The starting design is a 66-residue minibinder with four helices, set against a largely helical face of a carrier domain-containing protein from Micromonospora.

Target: MTGLPEPTGLHEPVAAILRDEVLAAVLPGLDVQPTANLFESGADSLALIRLVNRANRVFEVEVDAAAFFQQPTSDVLTRLVVDQLQGGTGPGAAQ

Starting design: PPLTKRQIEILRKLFRNIPLLMLVKKYGTEKALIKEINELIEESEEPLKPVVRVLKEVAEEWYAAQ

This is the structural model for those sequences.
């Protein structure tokens, strides 16, 4: 086990959509590293809530908002979206 | 599903102090901030409305303590 959090399969395409369709819409002109804390980059709590609303709509998922607010980076938002797309509460259907 | 007590406590801690003061400074008055929060509640999807209500409560408590 390498300790890496997740494979690159869905992460990169989801991250690209989050950047272009979610972050750009809610925080126009913000250009930050995926690991940069969005509060430290100038976002406020209303903007973070708008990010979760929009991510939920774009991907038709239900992101855990409390988990996102604990470490509010676009990497974390991407991971939370990917987690929902890959399994949510359903059984593992890898077969 | 509704927010658990633990989720509410986490959100309250995350919304208070510096994050709230950023909003207070940005909107200037309680009336302006609460109006914006209420509009966000109306426009939010149902699962997020309770999250936004926690922010509203934190803001109202701060202003009441002034």
């Amino acid at each position: 086990m390498t300790g890496l959090p997740e494979p690159t399969g869905l992460h990169e395409p989801v991250a690209a959509i989050l950047r272009d369709e979610v972050l750009a819409a809610v925080l126009p002109g913000l250009d930050v590293q995926p690991t940069a804390n969005l509060f430290e980059s100038g976002a406020d709590s209303l903007a973070l809530i708008r990010l979760v609303n929009r991510a939920n709509r774009v991907f038709e998922v239900e992101v855990d908002a409390a988990a996102f607010f604990q470490q509010p980076t676009s990497d974390v938002l991407t991971r939370l979206v990917v987690d929902q797309l890959q399994g949510g509460t359903g059984p593992g259907a890898a077969q | 599903p509704p927010l658990t007590k633990r989720q509410i406590e986490i959100l309250r801690k995350l919304f208070r102090n510096i994050p709230l003061l950023m909003l207070v400074k940005k909107y200037g008055t309680e009336k302006a901030l609460i109006k914006e929060i209420n509009e966000l509640i109306e426009e939010s999807e149902e699962p997020l409305k309770p999250v936004v209500r926690v922010l509203k409560e934190v803001a109202e408590e701060w202003y009441a303590a002034q």

Helix 1 lies over target Ala66, Phe69 and Gln70, while helix 2 reaches target Phe39, Asp44 and Leu46. Helices 3 and 4 and the loop between them follow the target helix from Leu46 to Arg57. Residues belong to the binder unless identified as the target's. All structures and effects on binding are computed, not measured. Each mutant is built on and compared with the template, the best design up to that point.

The first mutant combines p.Glu36Asp and p.Val51Gly. Glu36, in helix 3, touches target Leu46 and forms a salt bridge with target Arg50; Val51, in helix 4, rests on target Ala65. The predicted consequence for complex formation is a large loss. Asp36 keeps both contacts, but Gly51 has no steady partner, and backbone hydrogen bonds to target Asn53 and Arg57 disappear. Glycine may loosen helix 4, although the two effects cannot be separated.

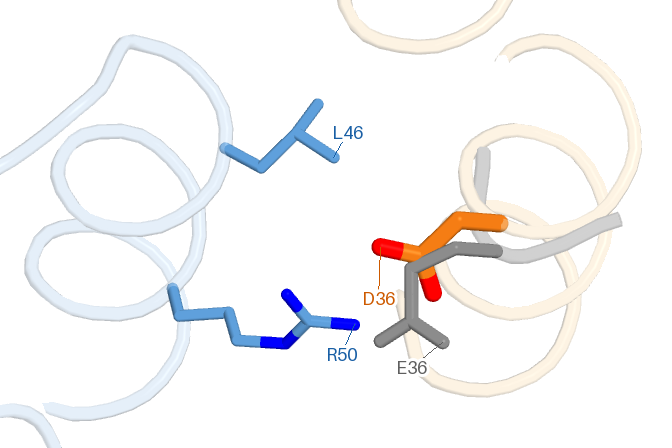
The p.Glu36Asp replacement beside target Leu46 and Arg50, with the old side chain gray, the new one orange and target residues blue. Only one of the repeated predictions is pictured each time, with dashes for its possible hydrogen bonds; some don't hold up in repeat predictions, and the text doesn't count them.

Further along helix 4, p.Leu55Phe enlarges a side chain that meets target Leu46. When it is modeled, the complex is strongly destabilized. Phe55 retains that contact and adds target Ser45, so the contacts do not explain the loss; the rigid ring may simply fit poorly.

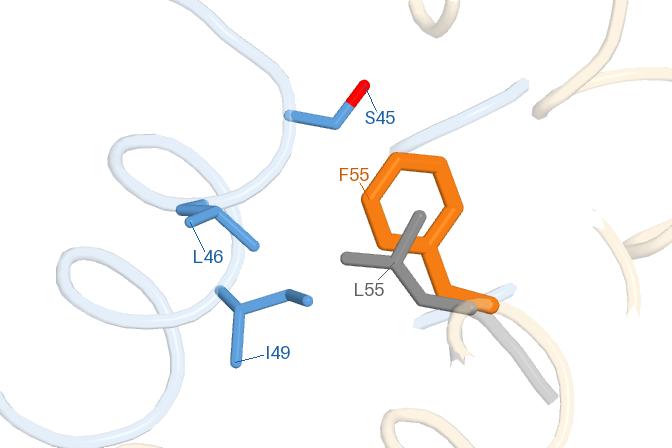
The p.Leu55Phe replacement with target Ser45, Leu46 and Ile49.

The replacement p.Leu48His alters a helix 4 leucine lying against target Val52 and Asn53. Upon this change, the complex is predicted to form far less readily. The binder can no longer be placed reliably, which suggests that a polar ring cannot stand in for leucine's nonpolar packing.

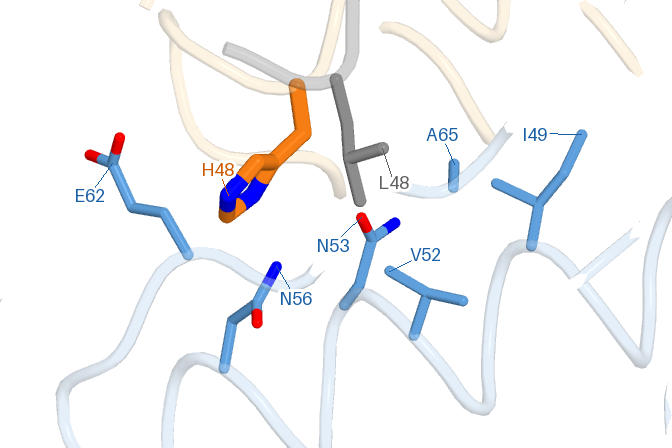
The p.Leu48His replacement among target Ile49, Val52, Asn53, Asn56, Glu62 and Ala65.

At the same position, p.Leu48Ser offers target Val52 and Asn53 a small hydroxyl side chain in place of leucine. In the model, this mutant looks like a much worse binder than the template. Its bound orientation is uncertain, and serine is probably too short and polar to cover this patch.

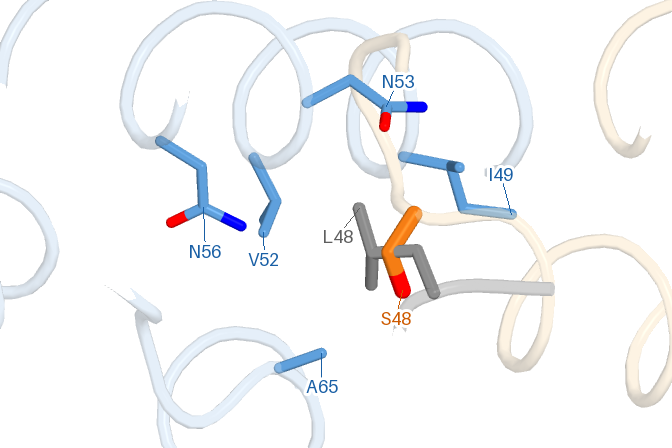
The p.Leu48Ser mutant overlaid on the template's pose, with target Ile49, Val52, Asn53, Asn56 and Ala65.

In helix 1, p.Phe15His changes the ring that contacts target Ser45 and Phe69. The predicted interaction loses much of its strength against the template. His15 still meets target Phe69 and now hydrogen bonds to target Ser45, but that bond may not repay the cost of burying a more polar ring.

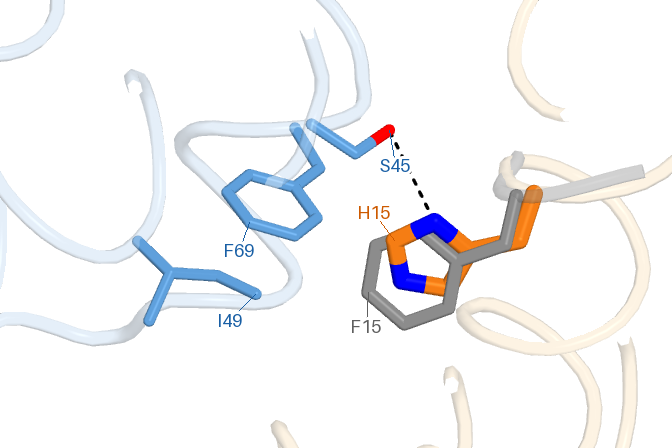
The p.Phe15His replacement with target Ser45, Ile49 and Phe69.

The loop replacement p.Glu45Asp shortens a residue that makes a backbone hydrogen bond to target Asn53 and both packs and pairs its charge with target Arg57. The computed consequence is a gain in complex formation, and this mutant becomes the template. Asp45 keeps the hydrogen bond and salt bridge while giving up the packing. No new contact explains the gain, though a shorter side chain may lose less freedom on binding.

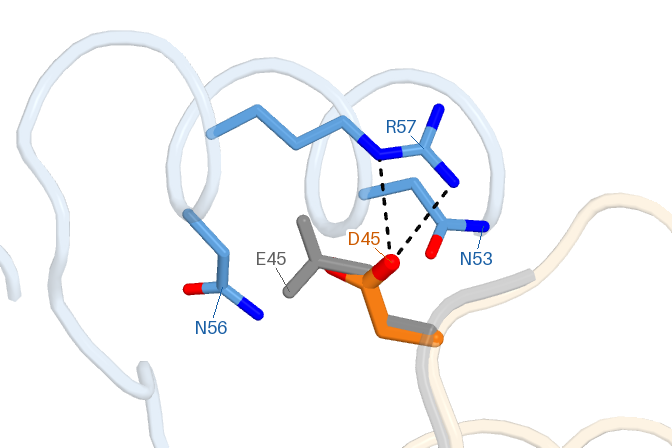
The p.Glu45Asp replacement near target Asn53, Asn56 and Arg57.

In helix 2, p.Tyr27Phe removes the hydroxyl from a ring that leans on target Leu46. The modeled complex is essentially unaffected, and the template keeps tyrosine. Phe27 makes the same contact, so the hydroxyl appears to contribute little.

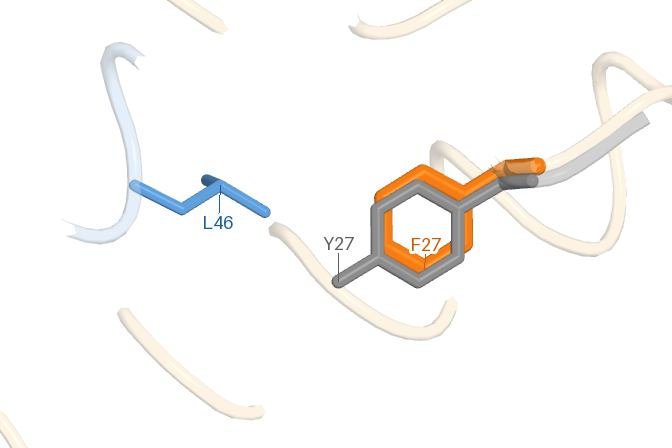
The p.Tyr27Phe replacement beside target Leu46.

The next mutant pairs p.Glu43Asp with p.Leu48Glu. Glu43 ends helix 3 with a backbone hydrogen bond to target Arg57, and Leu48 covers target Val52 and Asn53. With both replacements, the complex is expected to form far less readily. No dependable arrangement emerges. The cost of burying a charge at position 48 would fit the histidine and serine results, but Asp43 may share the responsibility.

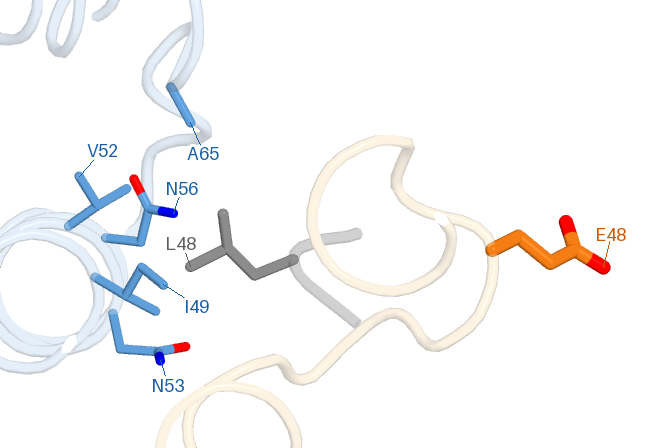
The p.Leu48Glu replacement overlaid on the template's pose, with target Ile49, Val52, Asn53, Asn56 and Ala65.

The replacement p.Leu23Asn puts an amide where a helix 2 leucine spans target Asp44 and Leu46. This mutant looks, by prediction, like a far weaker binder than the template. Asn23 reaches only target Asp44, suggesting that nonpolar cover over target Leu46 is what leucine contributes.

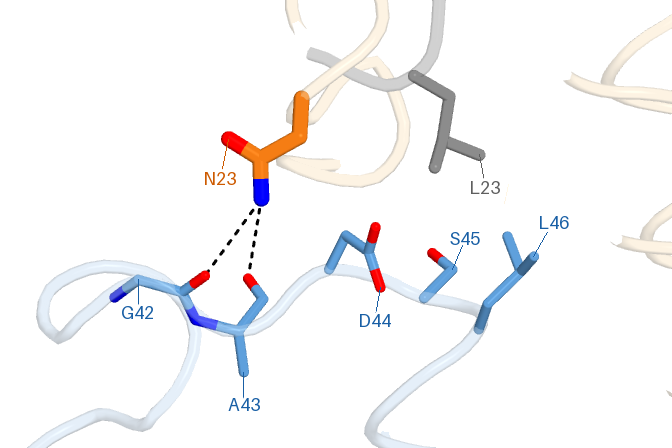
The p.Leu23Asn replacement along target Gly42, Ala43, Asp44, Ser45 and Leu46.

With p.Leu48Ala, the leucine against target Val52 and Asn53 is trimmed to a methyl group. The computed interaction is much weaker than the template's. Ala48 only grazes target Asn53, Asp45 loses its backbone hydrogen bond to that residue, and Pro47 leaves target Glu62. Nonpolar character alone thus seems insufficient, and leucine's bulk may also seat the neighboring loop.

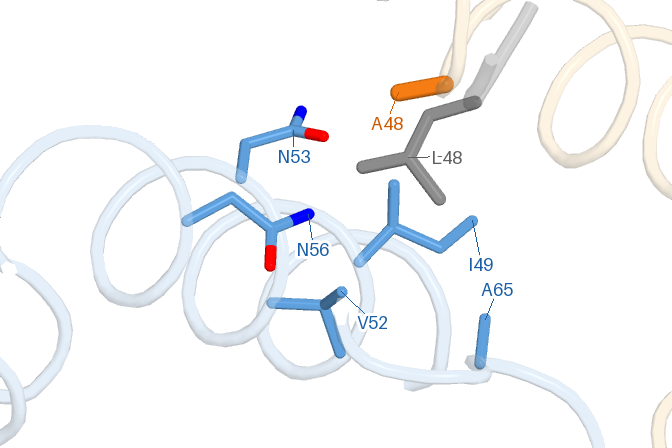
The p.Leu48Ala replacement among target Ile49, Val52, Asn53, Asn56 and Ala65.

Another mutant carries p.Gln7Ser and p.Val52Trp. In the template, Gln7 of helix 1 touches target Ala66, and the binder's own Val52, in helix 4, touches target Ile49. The predicted result is a large loss in complex formation. The model settles on no trustworthy placement. Tryptophan may crowd the interface, but its effect is not isolated from that of Ser7.

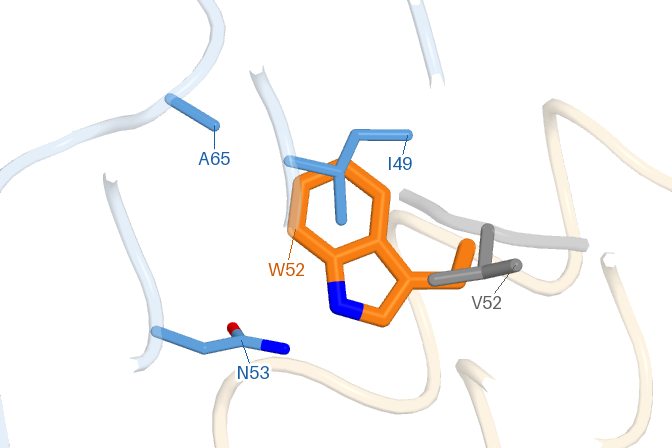
The binder's p.Val52Trp replacement with target Ile49, Asn53 and Ala65.

The replacement p.Glu36Phe exchanges the acid beside target Leu46 and Arg50 for an aromatic ring. When it is modeled, the complex is greatly destabilized. With no well-defined binding mode to inspect, the cause stays open: the ring may be too bulky or too nonpolar for a site next to an arginine.

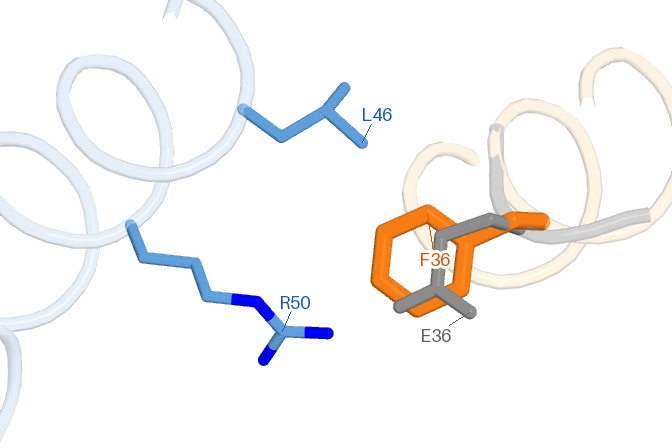
The p.Glu36Phe replacement beside target Leu46 and Arg50.

Back in the loop, p.Ser44Val changes a serine that hydrogen bonds to target Asn53. Upon this replacement, the complex is predicted to form far more readily, and Val44 joins Asp45 in the template. Valine packs against target Asn53, and Val51 gains contacts with target Ile49 and Ala65, while Glu36 lets go of target Leu46 and Arg50. Closer nonpolar packing apparently outweighs both the lost hydrogen bond and the lost salt bridge.

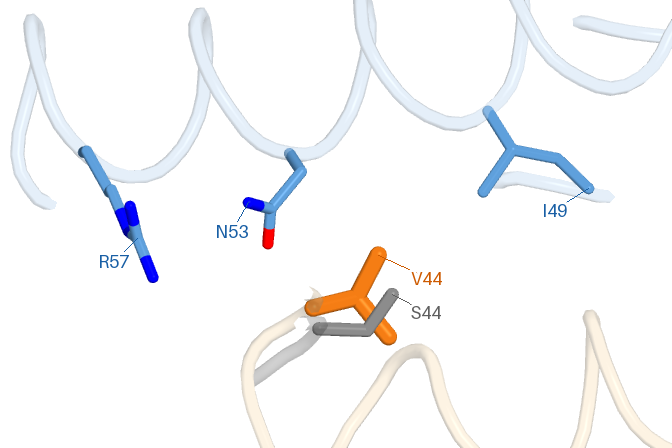
The p.Ser44Val replacement with target Ile49, Asn53 and Arg57.

In helix 3, p.Leu40Val shortens a side chain that now contacts target Leu46, Ile49 and Arg50. The modeled mutant looks like neither a better nor a worse binder, so Leu40 stays. Val40 reaches only target Leu46, which gains Ile37 and Leu55 as partners but loses Tyr27, and Glu36 regains its salt bridge to target Arg50. These shifts may compensate for the smaller side chain.

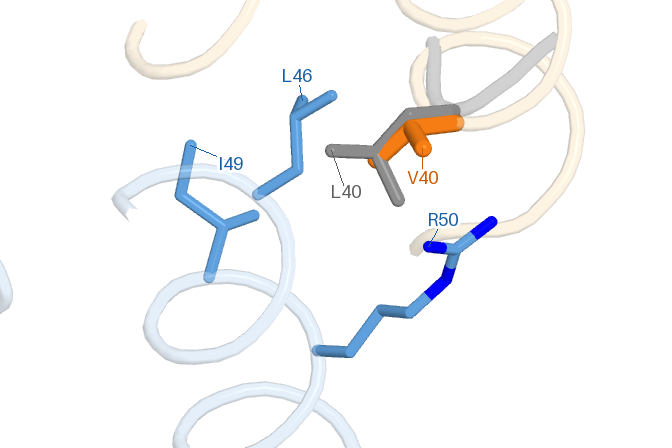
The p.Leu40Val replacement with target Leu46, Ile49 and Arg50.

The pair p.Leu14Asn and p.Leu55Ser changes two leucines. Leu14, in helix 1, sits on target Phe69 and Gln70, while Leu55 in this template just brushes target Ser45, Leu46 and Ile49. The predicted interaction loses a great deal of strength. The binder's position becomes uncertain, perhaps because polar residues weaken the interface or its own fold, and neither replacement can be singled out.

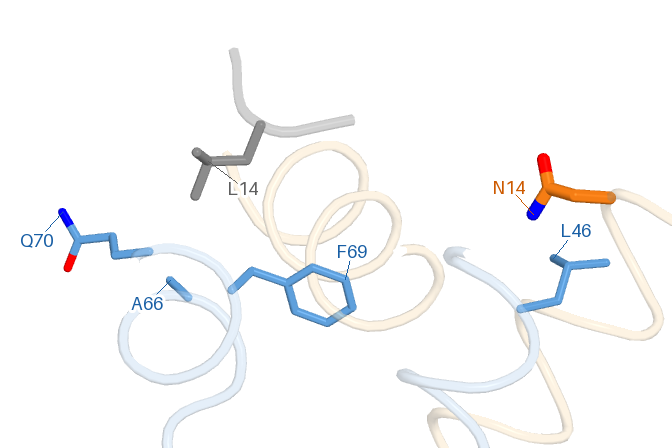
The p.Leu14Asn replacement overlaid on the template's pose, with target Leu46, Ala66, Phe69 and Gln70.

The replacement p.Gln7Asn shortens the amide side chain next to target Ala66. It makes no appreciable difference to computed complex formation, and Gln7 is retained. Asn7 preserves the contact, so either length seems to serve.

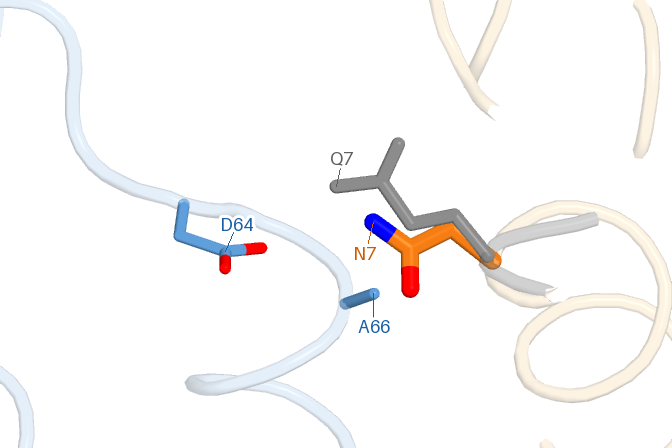
The p.Gln7Asn replacement near target Asp64 and Ala66.

Also in helix 1, p.Leu11Ile is combined with p.Phe15Ala. Leu11 meets target Ala66 and Phe69, and Phe15 meets target Ser45 and Phe69. When the pair is modeled, the complex is destabilized. Ile11 keeps both partners and Glu36 returns to target Leu46 and Arg50, but Ala15 makes no lasting contact. The missing ring is a plausible cause, though an effect of isoleucine cannot be excluded.

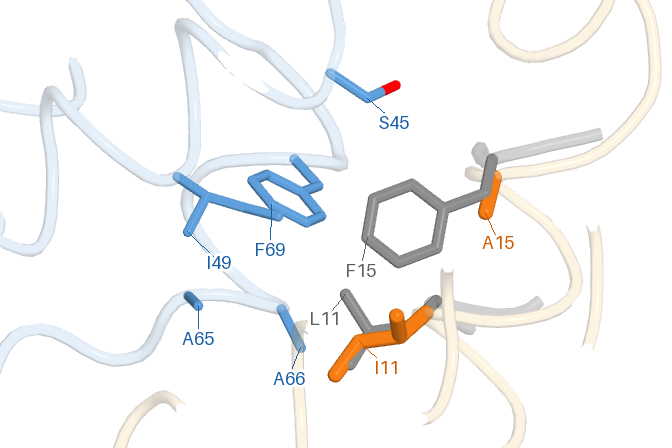
The p.Leu11Ile and p.Phe15Ala replacements with target Ser45, Ile49, Ala65, Ala66 and Phe69.

The replacements p.Leu14Ala and p.Val52Ala trim the leucine on target Phe69 and Gln70 and the valine on target Ile49. With both in place, the complex is expected to form more readily, and this mutant becomes the template. Ala14 keeps only target Phe69, and Ala52 hardly reaches target Ile49, which Phe15 and Leu55 now pack against. Met22 adds target Gly42, while Glu43 loses its backbone hydrogen bond to target Arg57 and Val51 leaves target Ala65. Small, helix-favoring residues may let their neighbors settle closer, but the credit belongs to the pair.

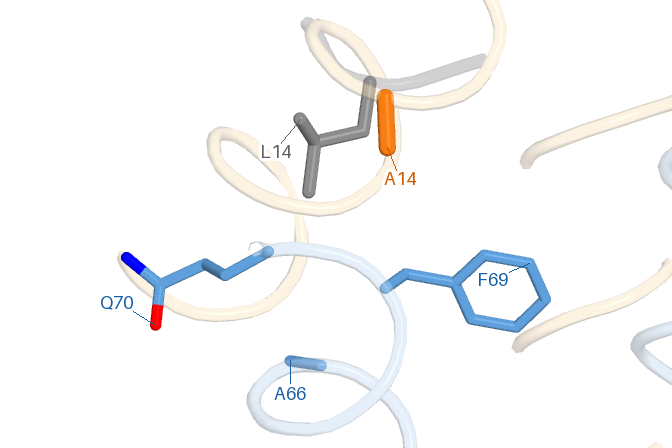
The p.Leu14Ala replacement with target Ala66, Phe69 and Gln70.

The best design overall carries p.Leu14Ala, p.Ser44Val, p.Glu45Asp and p.Val52Ala. It is predicted to bind far better than the starting design, and its interface is modeled with confidence.

Best design: PPLTKRQIEILRKAFRNIPLLMLVKKYGTEKALIKEINELIEEVDEPLKPVARVLKEVAEEWYAAQ

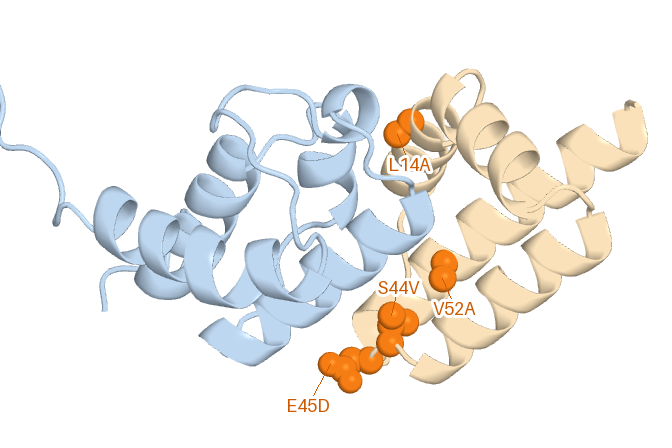
The whole final complex, with the target pale blue, the binder pale orange and the side chains that differ from the start as orange spheres.

For this target, the predictions favor closely fitted nonpolar side chains over target Leu46, Ile49, Val52 and Phe69. The best-supported choice is Leu48 against target Val52 and Asn53, where histidine, serine and alanine each fall far short. Leu23 on target Leu46 and Phe15 on target Phe69 are also preferred to polar alternatives. In the loop, the predictions favor valine at position 44 against target Asn53 and the shorter acid at position 45 beside target Arg57. The best design also has salt bridges from Lys26 to target Asp44 and from Glu43 to target Arg50, though their separate value is untested.

Alanines at binder positions 14 and 52 are favored together, and positions 7, 27 and 40 tolerate the conservative replacements tried. The predictions argue against phenylalanine at positions 36 and 55, and against giving up nonpolar packing for a hydrogen bond at positions 15 and 44. On the weaker evidence of double mutants, they also discourage alanine at 15, a charge at 48, glycine at 51, tryptophan at 52, and making positions 14 and 55 polar together.